The target was an HPt domain-containing protein from Bacteroidota.

Target sequence: MEQPNLNYIVELAGNDKVFKKKFIDILKCEFPNEKKEFLDNLNNNMPRAASLNVHKIKHKISVLGLEHGYERASVFEEELRDGITSMAEEFIAILECMDHFIKNIKV

Starting nanobody binder, numbered sequentially: QLQLVESGGGLVQAGGSLRLSCTASGSLIIMGWFRQGPGKEREFVAVIMPHANSKYYVDSVKGRFTISRDNAKNTLYLQMNSLKSEDTAVYYCAALSIDKEGPNVYWGKGTRVTVSS

This is the structural model for those sequences.
């Protein structure tokens, strides 16, 4: 069972605490808006717009070490391009997991 | 395997400009520039997020350096203006990328920038 983590960010940052803090600040700043925009598009029955949101978000999924979640997000992105929303609940569960993790990162 | 190749370093007078390039051989999630000055630890310079085109800089280079990306050429740039002697360093391109085994962090070999006063 995979859990979100900062392992890739720590590897990239090395001993650079300034970079690590800035990257965490980026996540805290950007992710809530990306999540909200996705949910707005999904709830307004705009699956193609929602697909673009998933495209942005899946990179953050991968950065947080959610490798299975990234694969599932990529499938969902393709479904949304075709107007299919069958993976919406699964993707929202990933978003909630990320939201909880990002909110609780101590800097 | 993913390869990062830096170029554009050299000797330049204080107040001058240089443009660094980093060409990648694969798909990238995040790219950035780091530098290591003489006798110092490697430090963050600039990062660009791939999709939102969000750019972030260390305070000492804000307003002087510009990071940019050409997705068609898979190339990262660092435009360095108003160079100072304290900018003297080896500059490294770094990337987080996905390959067959999942995400991995990759580093270039570096390109030397020397700013003479």
């Amino acid at each position: 069972m995979e859990q979100p983590n900062l392992n890739y960010i720590v590897e990239l940052a090395g001993n650079d605490k300034v970079f690590k803090k800035k990257f965490i600040d980026i996540l805290k700043c950007e992710f809530p808006n990306e999540k909200k925009e996705f949910l707005d598009n999904l709830n307004n029955n705009m699956p193609r717009a929602a697909s673009l949101n998933v495209h942005k978000i899946k990179h953050k999924i991968s950065v947080l070490g959610l490798e299975h979640g990234y694969e599932r997000a990529s499938v969902f992105e393709e479904e949304l391009r075709d107007g299919i929303t069958s993976m919406a609940e699964e993707f929202i569960a990933i978003l909630e997991c990320m939201d909880h993790f990002i909110k609780n990162i101590k800097v | 395997q993913l390869q990062l190749v830096e170029s554009g370093g050299g000797l330049v007078q204080a107040g001058g400009s240089l443009r660094l390039s980093c060409t990648a051989s694969g798909s990238l999630i995040i790219m950035g520039w780091f530098r290591q000055g003489p006798g110092k630890e490697r430090e963050f310079v600039a990062v660009i997020m791939p999709h939102a085109n969000s750019k972030y800089y260390v305070d000492s280079v804000k307003g002087r350096f510009t990071i940019s990306r050409d997705n068609a050429k898979n190339t990262l740039y660092l435009q360095m203006n108003s160079l100072k002697s304290e900018d003297t360093a080896v500059y490294y391109c770094a990337a987080l990328s996905i390959d067959k085994e999942g995400p991995n962090v990759y580093w270039g070999k570096g390109t030397r920038v020397t700013v003479s006063s």

Every structure and binding outcome here was computed, not measured.

Per the model, binding after p.Ile29Lys/p.Pro103Leu moved downward relative to the starting binder, which remained the incumbent. Binder Ile29 had rested against target His59, while binder Pro103 had contacted target Tyr8 and Glu67, with a backbone hydrogen bond to Tyr8. The variant could not be placed reliably, and neither substitution could be singled out.

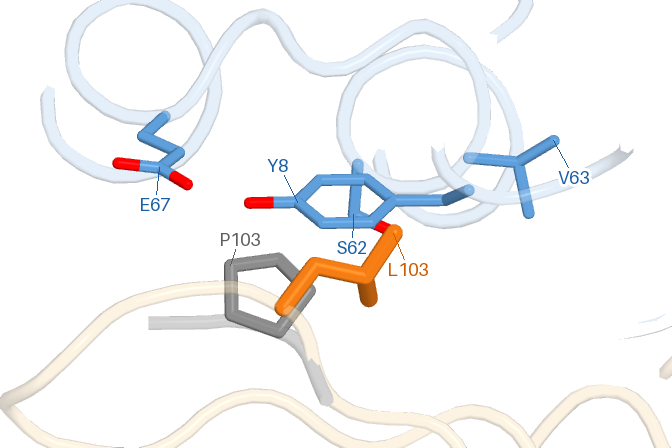
Binder p.Pro103Leu, with the old side chain gray, the new one orange, and target Tyr8, Ser62, Val63 and Glu67 blue. Dashes in these pictures mark polar contacts in a single prediction; the discussion ignores those that don't recur across predictions.

Carrying p.Ile29Lys/p.Val105Ala, the binder formed a weaker predicted interaction than the incumbent did. Binder Val105 had lain against target Glu11 and Leu12, but the new arrangement was uncertain. Both designs so far shared Lys29, suggesting that a charge suited the spot beside target His59 poorly.

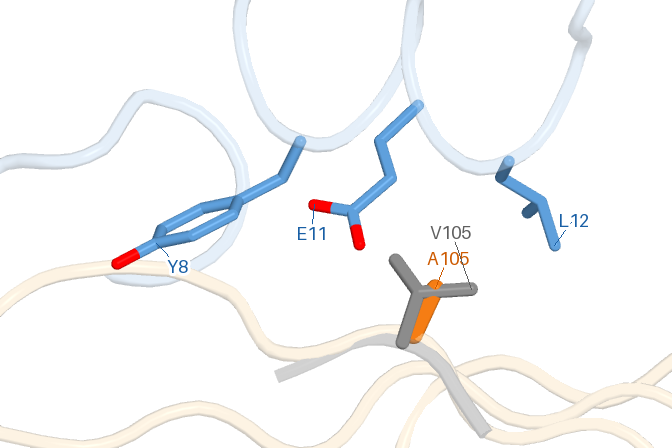
Binder p.Val105Ala overlaid on the earlier pose, with target Tyr8, Glu11 and Leu12.

When p.Met49Leu/p.His51Trp was modeled, the stability of the complex was essentially unaffected, and the incumbent stayed. Binder Leu49 kept methionine's contact with target Ile26 but not Phe23. Binder Trp51 exchanged target His55 and Lys56 for His59, Lys60 and a hydrogen bond to Glu30. Binder Pro103 lost its backbone bond to target Tyr8, so gains and losses may have canceled.

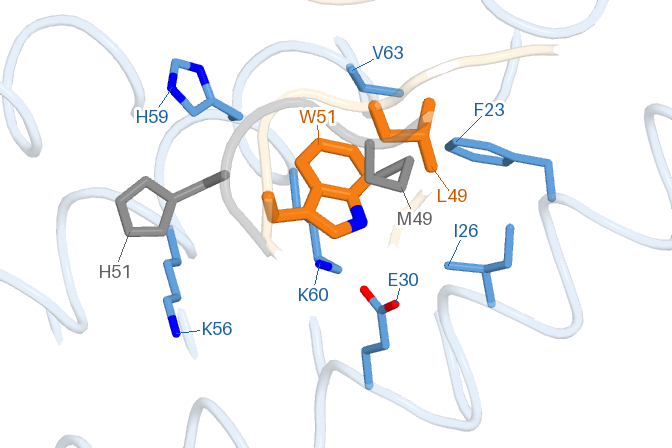
Binder p.Met49Leu/p.His51Trp with target Phe23, Ile26, Glu30, His59 and Lys60.

The predicted affinity for p.Met49Asp/p.Ser54Pro showed a decline from the incumbent. Binder Met49 had touched target Phe23 and Ile26, and binder Ser54 had hydrogen-bonded to target Glu30. No dependable pose emerged, but either change was a plausible cause: aspartate brought charge to a hydrophobic patch, and proline could not donate a hydrogen bond.

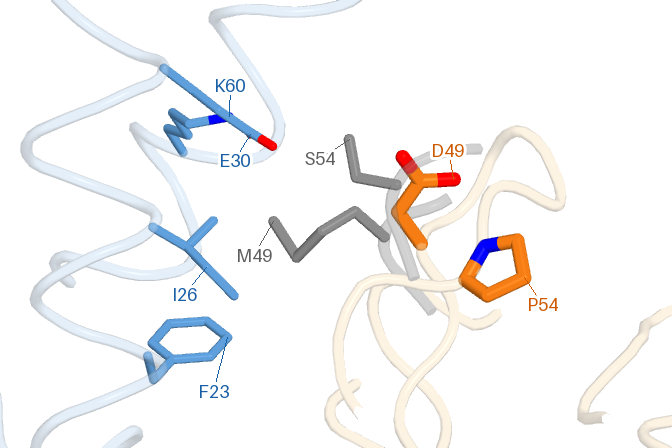
Binder p.Met49Asp/p.Ser54Pro with target Phe23, Ile26, Glu30 and Lys60.

Basically, p.Met49Asp/p.Leu96Phe/p.Gly102His pushed predicted binding downward. Binder Leu96 had sat against target Tyr8 and Val63, while binder Gly102 had only grazed target Glu67. The new contacts could not be established. Asp49 was again a suspect, though the two bulkier replacements could also have contributed.

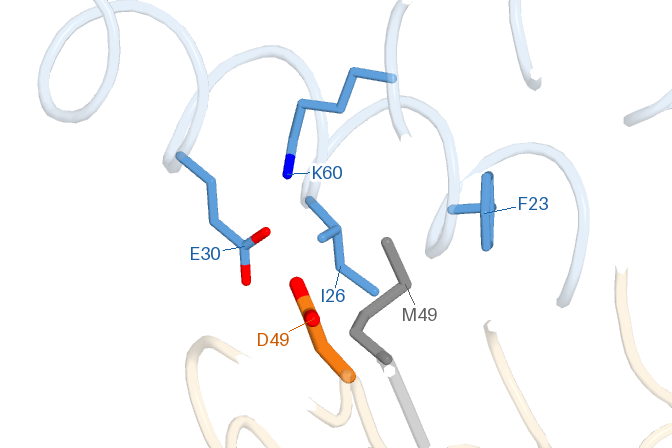
Binder p.Met49Asp with target Phe23, Ile26, Glu30 and Lys60.

Per the model, binding after p.Ile98Lys/p.Glu101Asn/p.Pro103Leu moved upward, and this design became the incumbent. Binder Lys98 preserved the packing against target Tyr70 and added a salt bridge to Glu67. Binder Leu103 kept the packing and backbone bond with target Tyr8, and touched Ser62 instead of Glu67. Binder position 101 had no stable contact before or after. A better charge match to target Glu67 may have helped, although no substitution was isolated.

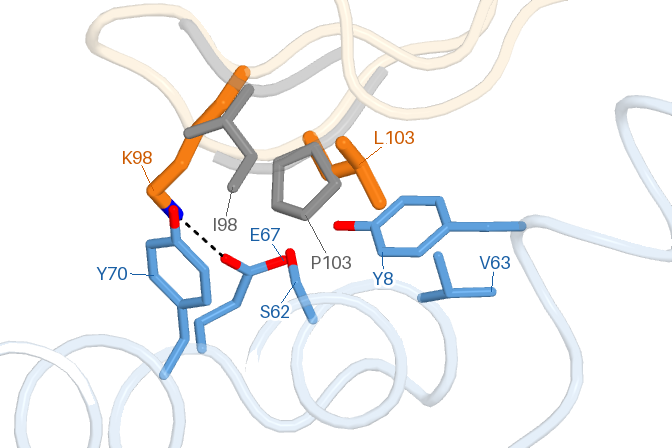
Binder p.Ile98Lys/p.Pro103Leu with target Tyr8, Ser62, Glu67 and Tyr70.

Carrying p.Met49Leu/p.Gly102Lys, the binder formed a stronger predicted interaction than the incumbent did, and both substitutions were kept. Binder Leu49 met target Phe23, as methionine had. Binder Lys102 brushed target Tyr8 and Glu67, where glycine had made no lasting contact. Elsewhere, binder Lys98 gained a hydrogen bond to target Ser62, and binder Tyr56 and Leu103 gained packing against target Glu30 and Val63, respectively. The benefit may therefore have been spread across the interface.

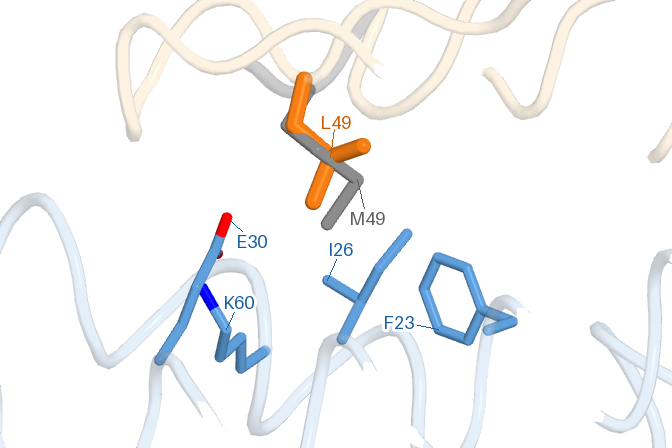
Binder p.Met49Leu with target Phe23, Ile26, Glu30 and Lys60.

When p.Leu49Ile/p.Leu96Gln/p.Asn101Ser was modeled, the complex was greatly destabilized. Binder Leu49 and Leu96 had leaned on target Phe23 and Tyr8, respectively, and binder Asn101 had skimmed target Glu67 and Glu71. The variant had no trustworthy placement. A polar glutamine beside one aromatic ring, or altered branching beside the other, might have disrupted the packing.

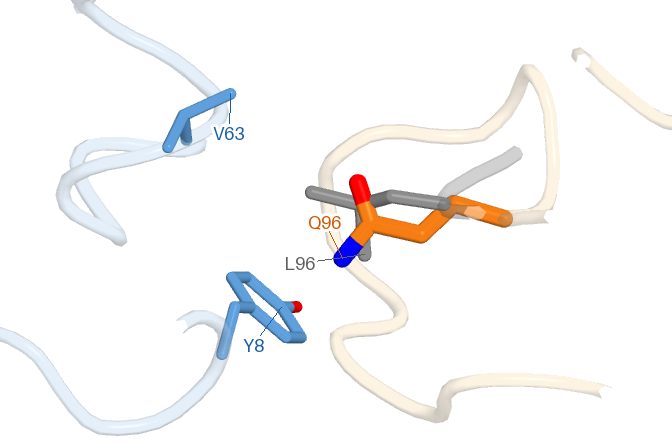
Binder p.Leu96Gln overlaid on the earlier pose, with target Tyr8 and Val63.

The computed affinity for p.Lys100Gly/p.Asn104Tyr showed an improvement over the incumbent, and the pair was carried forward. Neither binder position touched the target consistently before or after, so their own contacts did not explain the gain. Binder Lys102 acquired a salt bridge to target Glu67, perhaps through a change in loop shape.

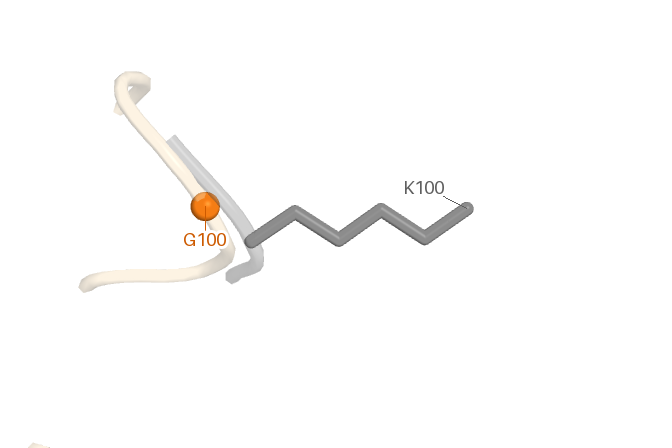
Binder p.Lys100Gly, with no target residue near enough to draw.

Basically, p.His51Asn/p.Ala52Glu pushed predicted binding sharply downward. Binder His51 had contacted target His59, and binder Ala52 had lightly touched target Glu30, Glu34, Lys56 and Lys60. Neither replacement held a contact. Binder Pro50 reached target His59, but binder Leu49 lost target Phe23. Glutamate may have been repelled by the nearby acids, displacing the loop.

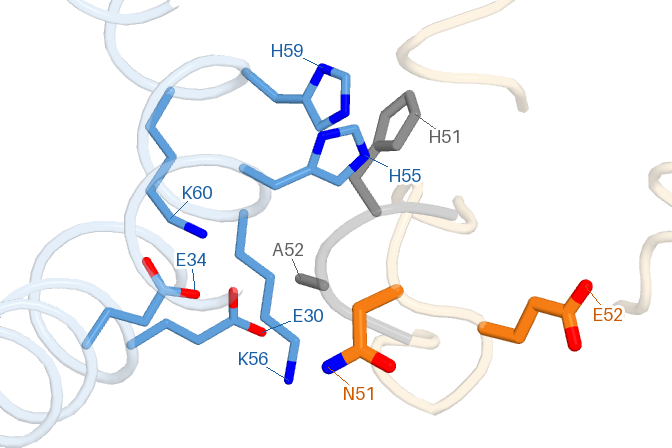
Binder p.His51Asn/p.Ala52Glu with target Glu30, Glu34, Lys56, His59 and Lys60.

Per the model, binding after p.His51Ser/p.Lys98Thr fell far below that of the incumbent. Binder Ser51 still met target His59 and also reached Lys56. Binder Thr98 retained target Tyr70 but lacked lysine's hydrogen bond to Ser62. Binder Leu96 also lost target Tyr8, and binder Lys102 lost its salt bridge. Lysine's reach and charge may have supported this region, though the change at 51 could not be excluded.

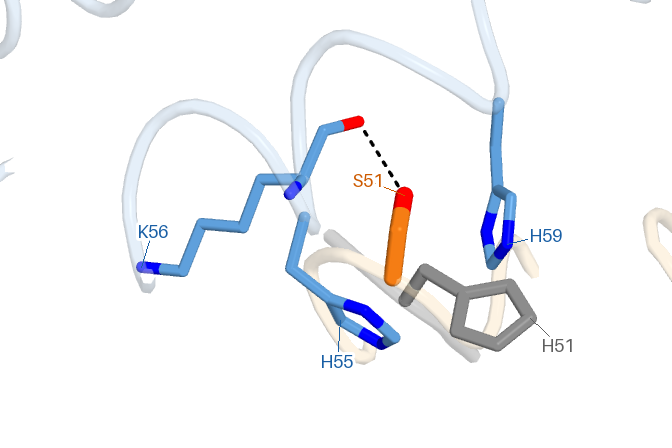
Binder p.His51Ser with target His55, Lys56 and His59.

Carrying p.Ile29Lys/p.His51Trp/p.Asn101Gly, the binder was predicted to interact much more weakly than the incumbent. Binder Ile29 had packed against target His59 and Val63, with binder His51 sharing the histidine and binder Asn101 making only glancing contacts. The new pose was unreliable. Since Trp51 had appeared in a neutral design and Lys29 only in losing ones, lysine was the likelier liability.

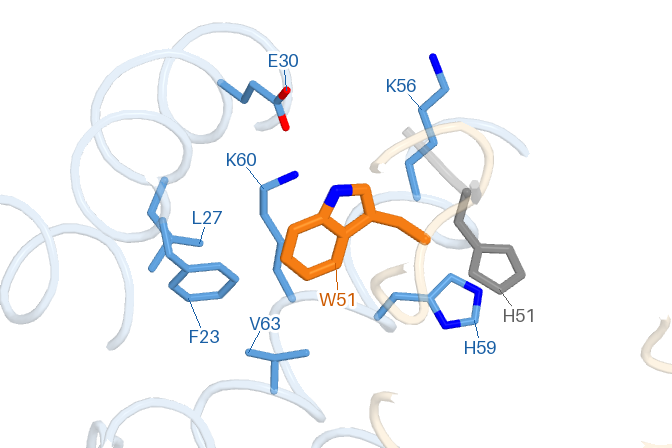
Binder p.His51Trp with target Glu30, Lys56, His59, Lys60 and Val63.

When p.Ala52Asp/p.Asn101Lys/p.Val105Arg was modeled, the complex was severely destabilized, with no credible arrangement to inspect. Binder position 52 again received an acid near target Glu30 and Glu34. Arginine at binder position 105 might also have been too large for valine's place against target Glu11 and Leu12. The effect of the peripheral binder Lys101 was unknown.

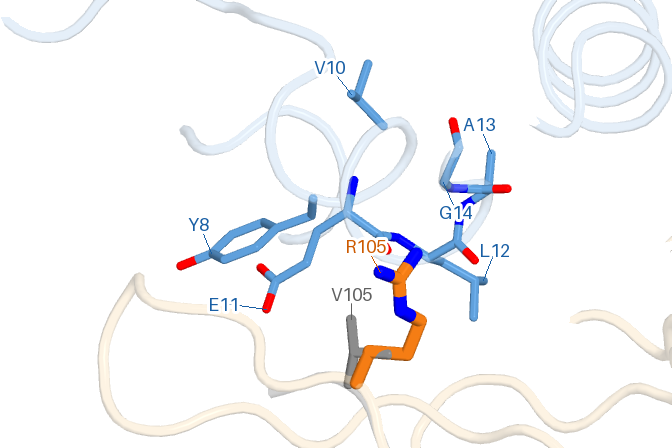
Binder p.Val105Arg overlaid on the earlier pose, with target Tyr8, Glu11, Leu12 and Ala13.

The predicted affinity for p.Leu49Phe/p.His51Trp/p.Val105Ala showed a steep decline from the incumbent. All three binder positions kept their partners, with Phe49 adding target Ile26 and Trp51 adding target Val63. Binder Phe34 and Asn101 gained contacts too. However, binder Ile29, Ile30 and Leu103 lost target His59, Phe23 and Ser62, respectively. The two larger rings may have crowded out their neighbors, but these mixed changes did not clearly explain so large a drop.

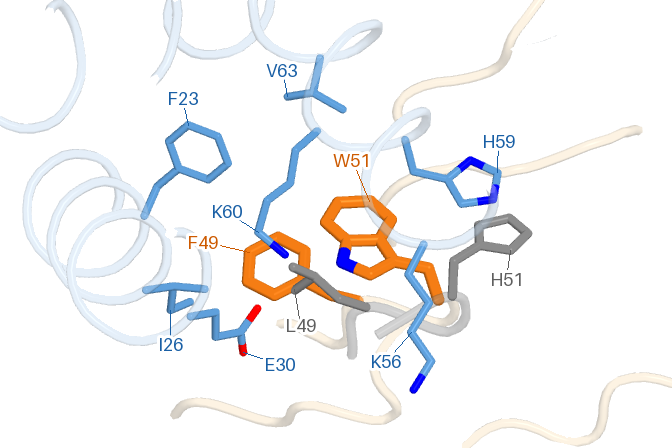
Binder p.Leu49Phe/p.His51Trp with target Phe23, Ile26, His59 and Val63.

Basically, p.Ile30Val/p.Ala52His left predicted binding about where it was, and the incumbent stood. The shorter binder Val30 kept target Phe23 but lost Val63. Where alanine had made only faint contact, binder His52 packed against target Lys56 and Lys60 and hydrogen-bonded to both, reaching the backbone of Lys56. Binder Leu96 also gained target Leu12. The added contacts may simply have offset the lost packing.

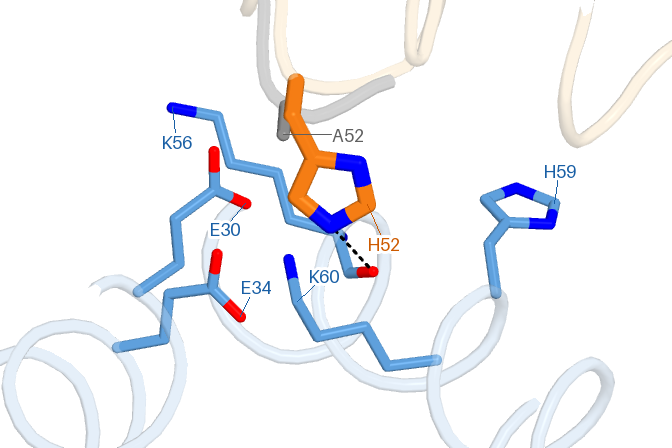
Binder p.Ala52His with target Glu30, Glu34, Lys56 and Lys60.

Per the model, binding after p.Ala52Asp/p.Asn53Gly/p.Val105Ala moved steeply downward from the incumbent. Binder Asn53 had held no regular contact, and the variant's geometry was unresolved. Binder Ala105 had previously preserved valine's contacts, whereas every design with an acid at 52 had fared badly. Repulsion from target Glu30 and Glu34 was thus a reasonable inference.

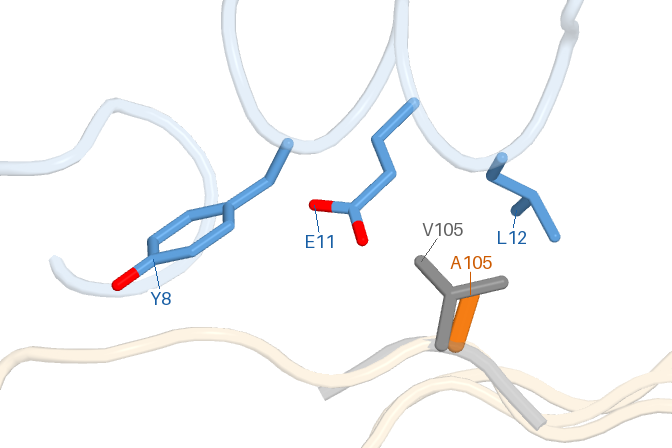
Binder p.Val105Ala overlaid on the earlier pose, with target Tyr8, Glu11 and Leu12.

Carrying p.Ile29Trp/p.Leu103Phe, the binder formed a far weaker modeled interaction than the incumbent did. Binder Trp29 kept target His59 but exchanged Val63 for Tyr70. Binder Phe103 retained target Tyr8 and Ser62 but likewise lost Val63. Binder His51 shifted from target His59 to Lys56 as binder Pro50 took its place. Binder Phe44 lost target Lys22, and the salt bridge from binder Lys102 disappeared. Aliphatic side chains seemed to fit around target Val63 better than this aromatic pair.

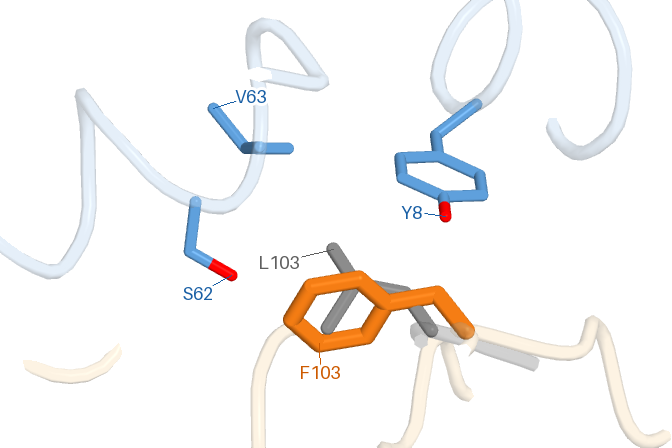
Binder p.Leu103Phe with target Tyr8, Ser62 and Val63.

When p.Tyr56Asn/p.Asp99Arg/p.Val105Ala was modeled, the complex was stabilized, and all three substitutions were retained. Binder Asn56 gave up tyrosine's packing and hydrogen bond with target Glu30, but stayed against Lys22 and Ile26 and hydrogen-bonded to the Lys22 backbone. Binder Ala105 kept target Glu11 and Leu12, while position 99 still had no stable partner. Binder Phe34, Phe44 and Leu49 gained target Ala13, Val18 and Ile26, respectively, although binder Leu103 lost target Ser62. The smaller side chains may have allowed closer seating. Ala105 was evidently tolerated in this combination, despite its presence in earlier losing designs.

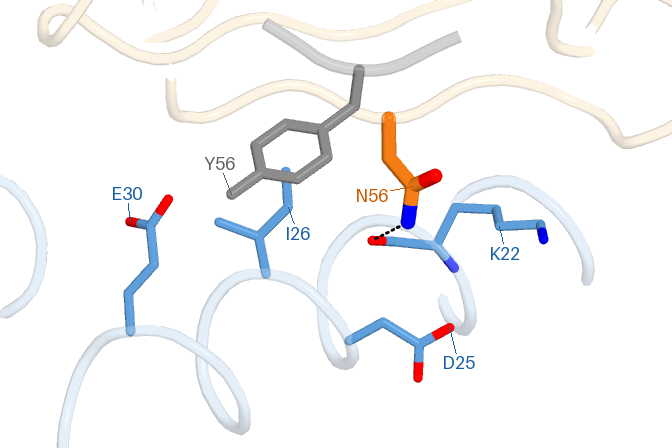
Binder p.Tyr56Asn with target Lys22, Asp25, Ile26 and Glu30.

This last design was the best overall and was predicted to bind far better than the start. It carried p.Met49Leu/p.Tyr56Asn/p.Ile98Lys/p.Asp99Arg/p.Lys100Gly/p.Glu101Asn/p.Gly102Lys/p.Pro103Leu/p.Asn104Tyr/p.Val105Ala.

Final sequence: QLQLVESGGGLVQAGGSLRLSCTASGSLIIMGWFRQGPGKEREFVAVILPHANSKNYVDSVKGRFTISRDNAKNTLYLQMNSLKSEDTAVYYCAALSKRGNKLYAYWGKGTRVTVSS

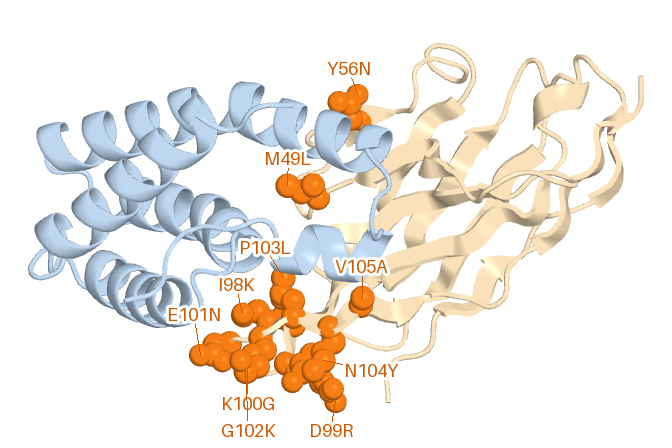
The whole final complex, with the target pale blue, the binder pale orange and side chains that differ from the start as orange spheres.

The predictions favored a binder that covered the target's helices with medium-sized hydrophobic side chains. Binder Ile29, Ile30 and Leu49 together covered target Phe23, Ile26, His59 and Val63, while binder Leu96, Leu103 and a small residue at 105 covered target Tyr8, Glu11 and Leu12. Binder Phe34, Phe44 and Val47 surrounded target Phe19, but were never varied.

Around this packing, the favored designs placed binder Lys98 by target Ser62 and Tyr70, binder Lys102 opposite target Glu67, and the small polar binder residues Ser54 and Asn56 within hydrogen-bonding reach of target Glu30 and the Lys22 backbone. The predictions disfavored binders with acids at 49 or 52, lysine at 29, glutamine at 96, arginine at 105, or paired large aromatics at 29 and 103 or at 49 and 51. Because every design combined substitutions, each of these preferences remained an inference.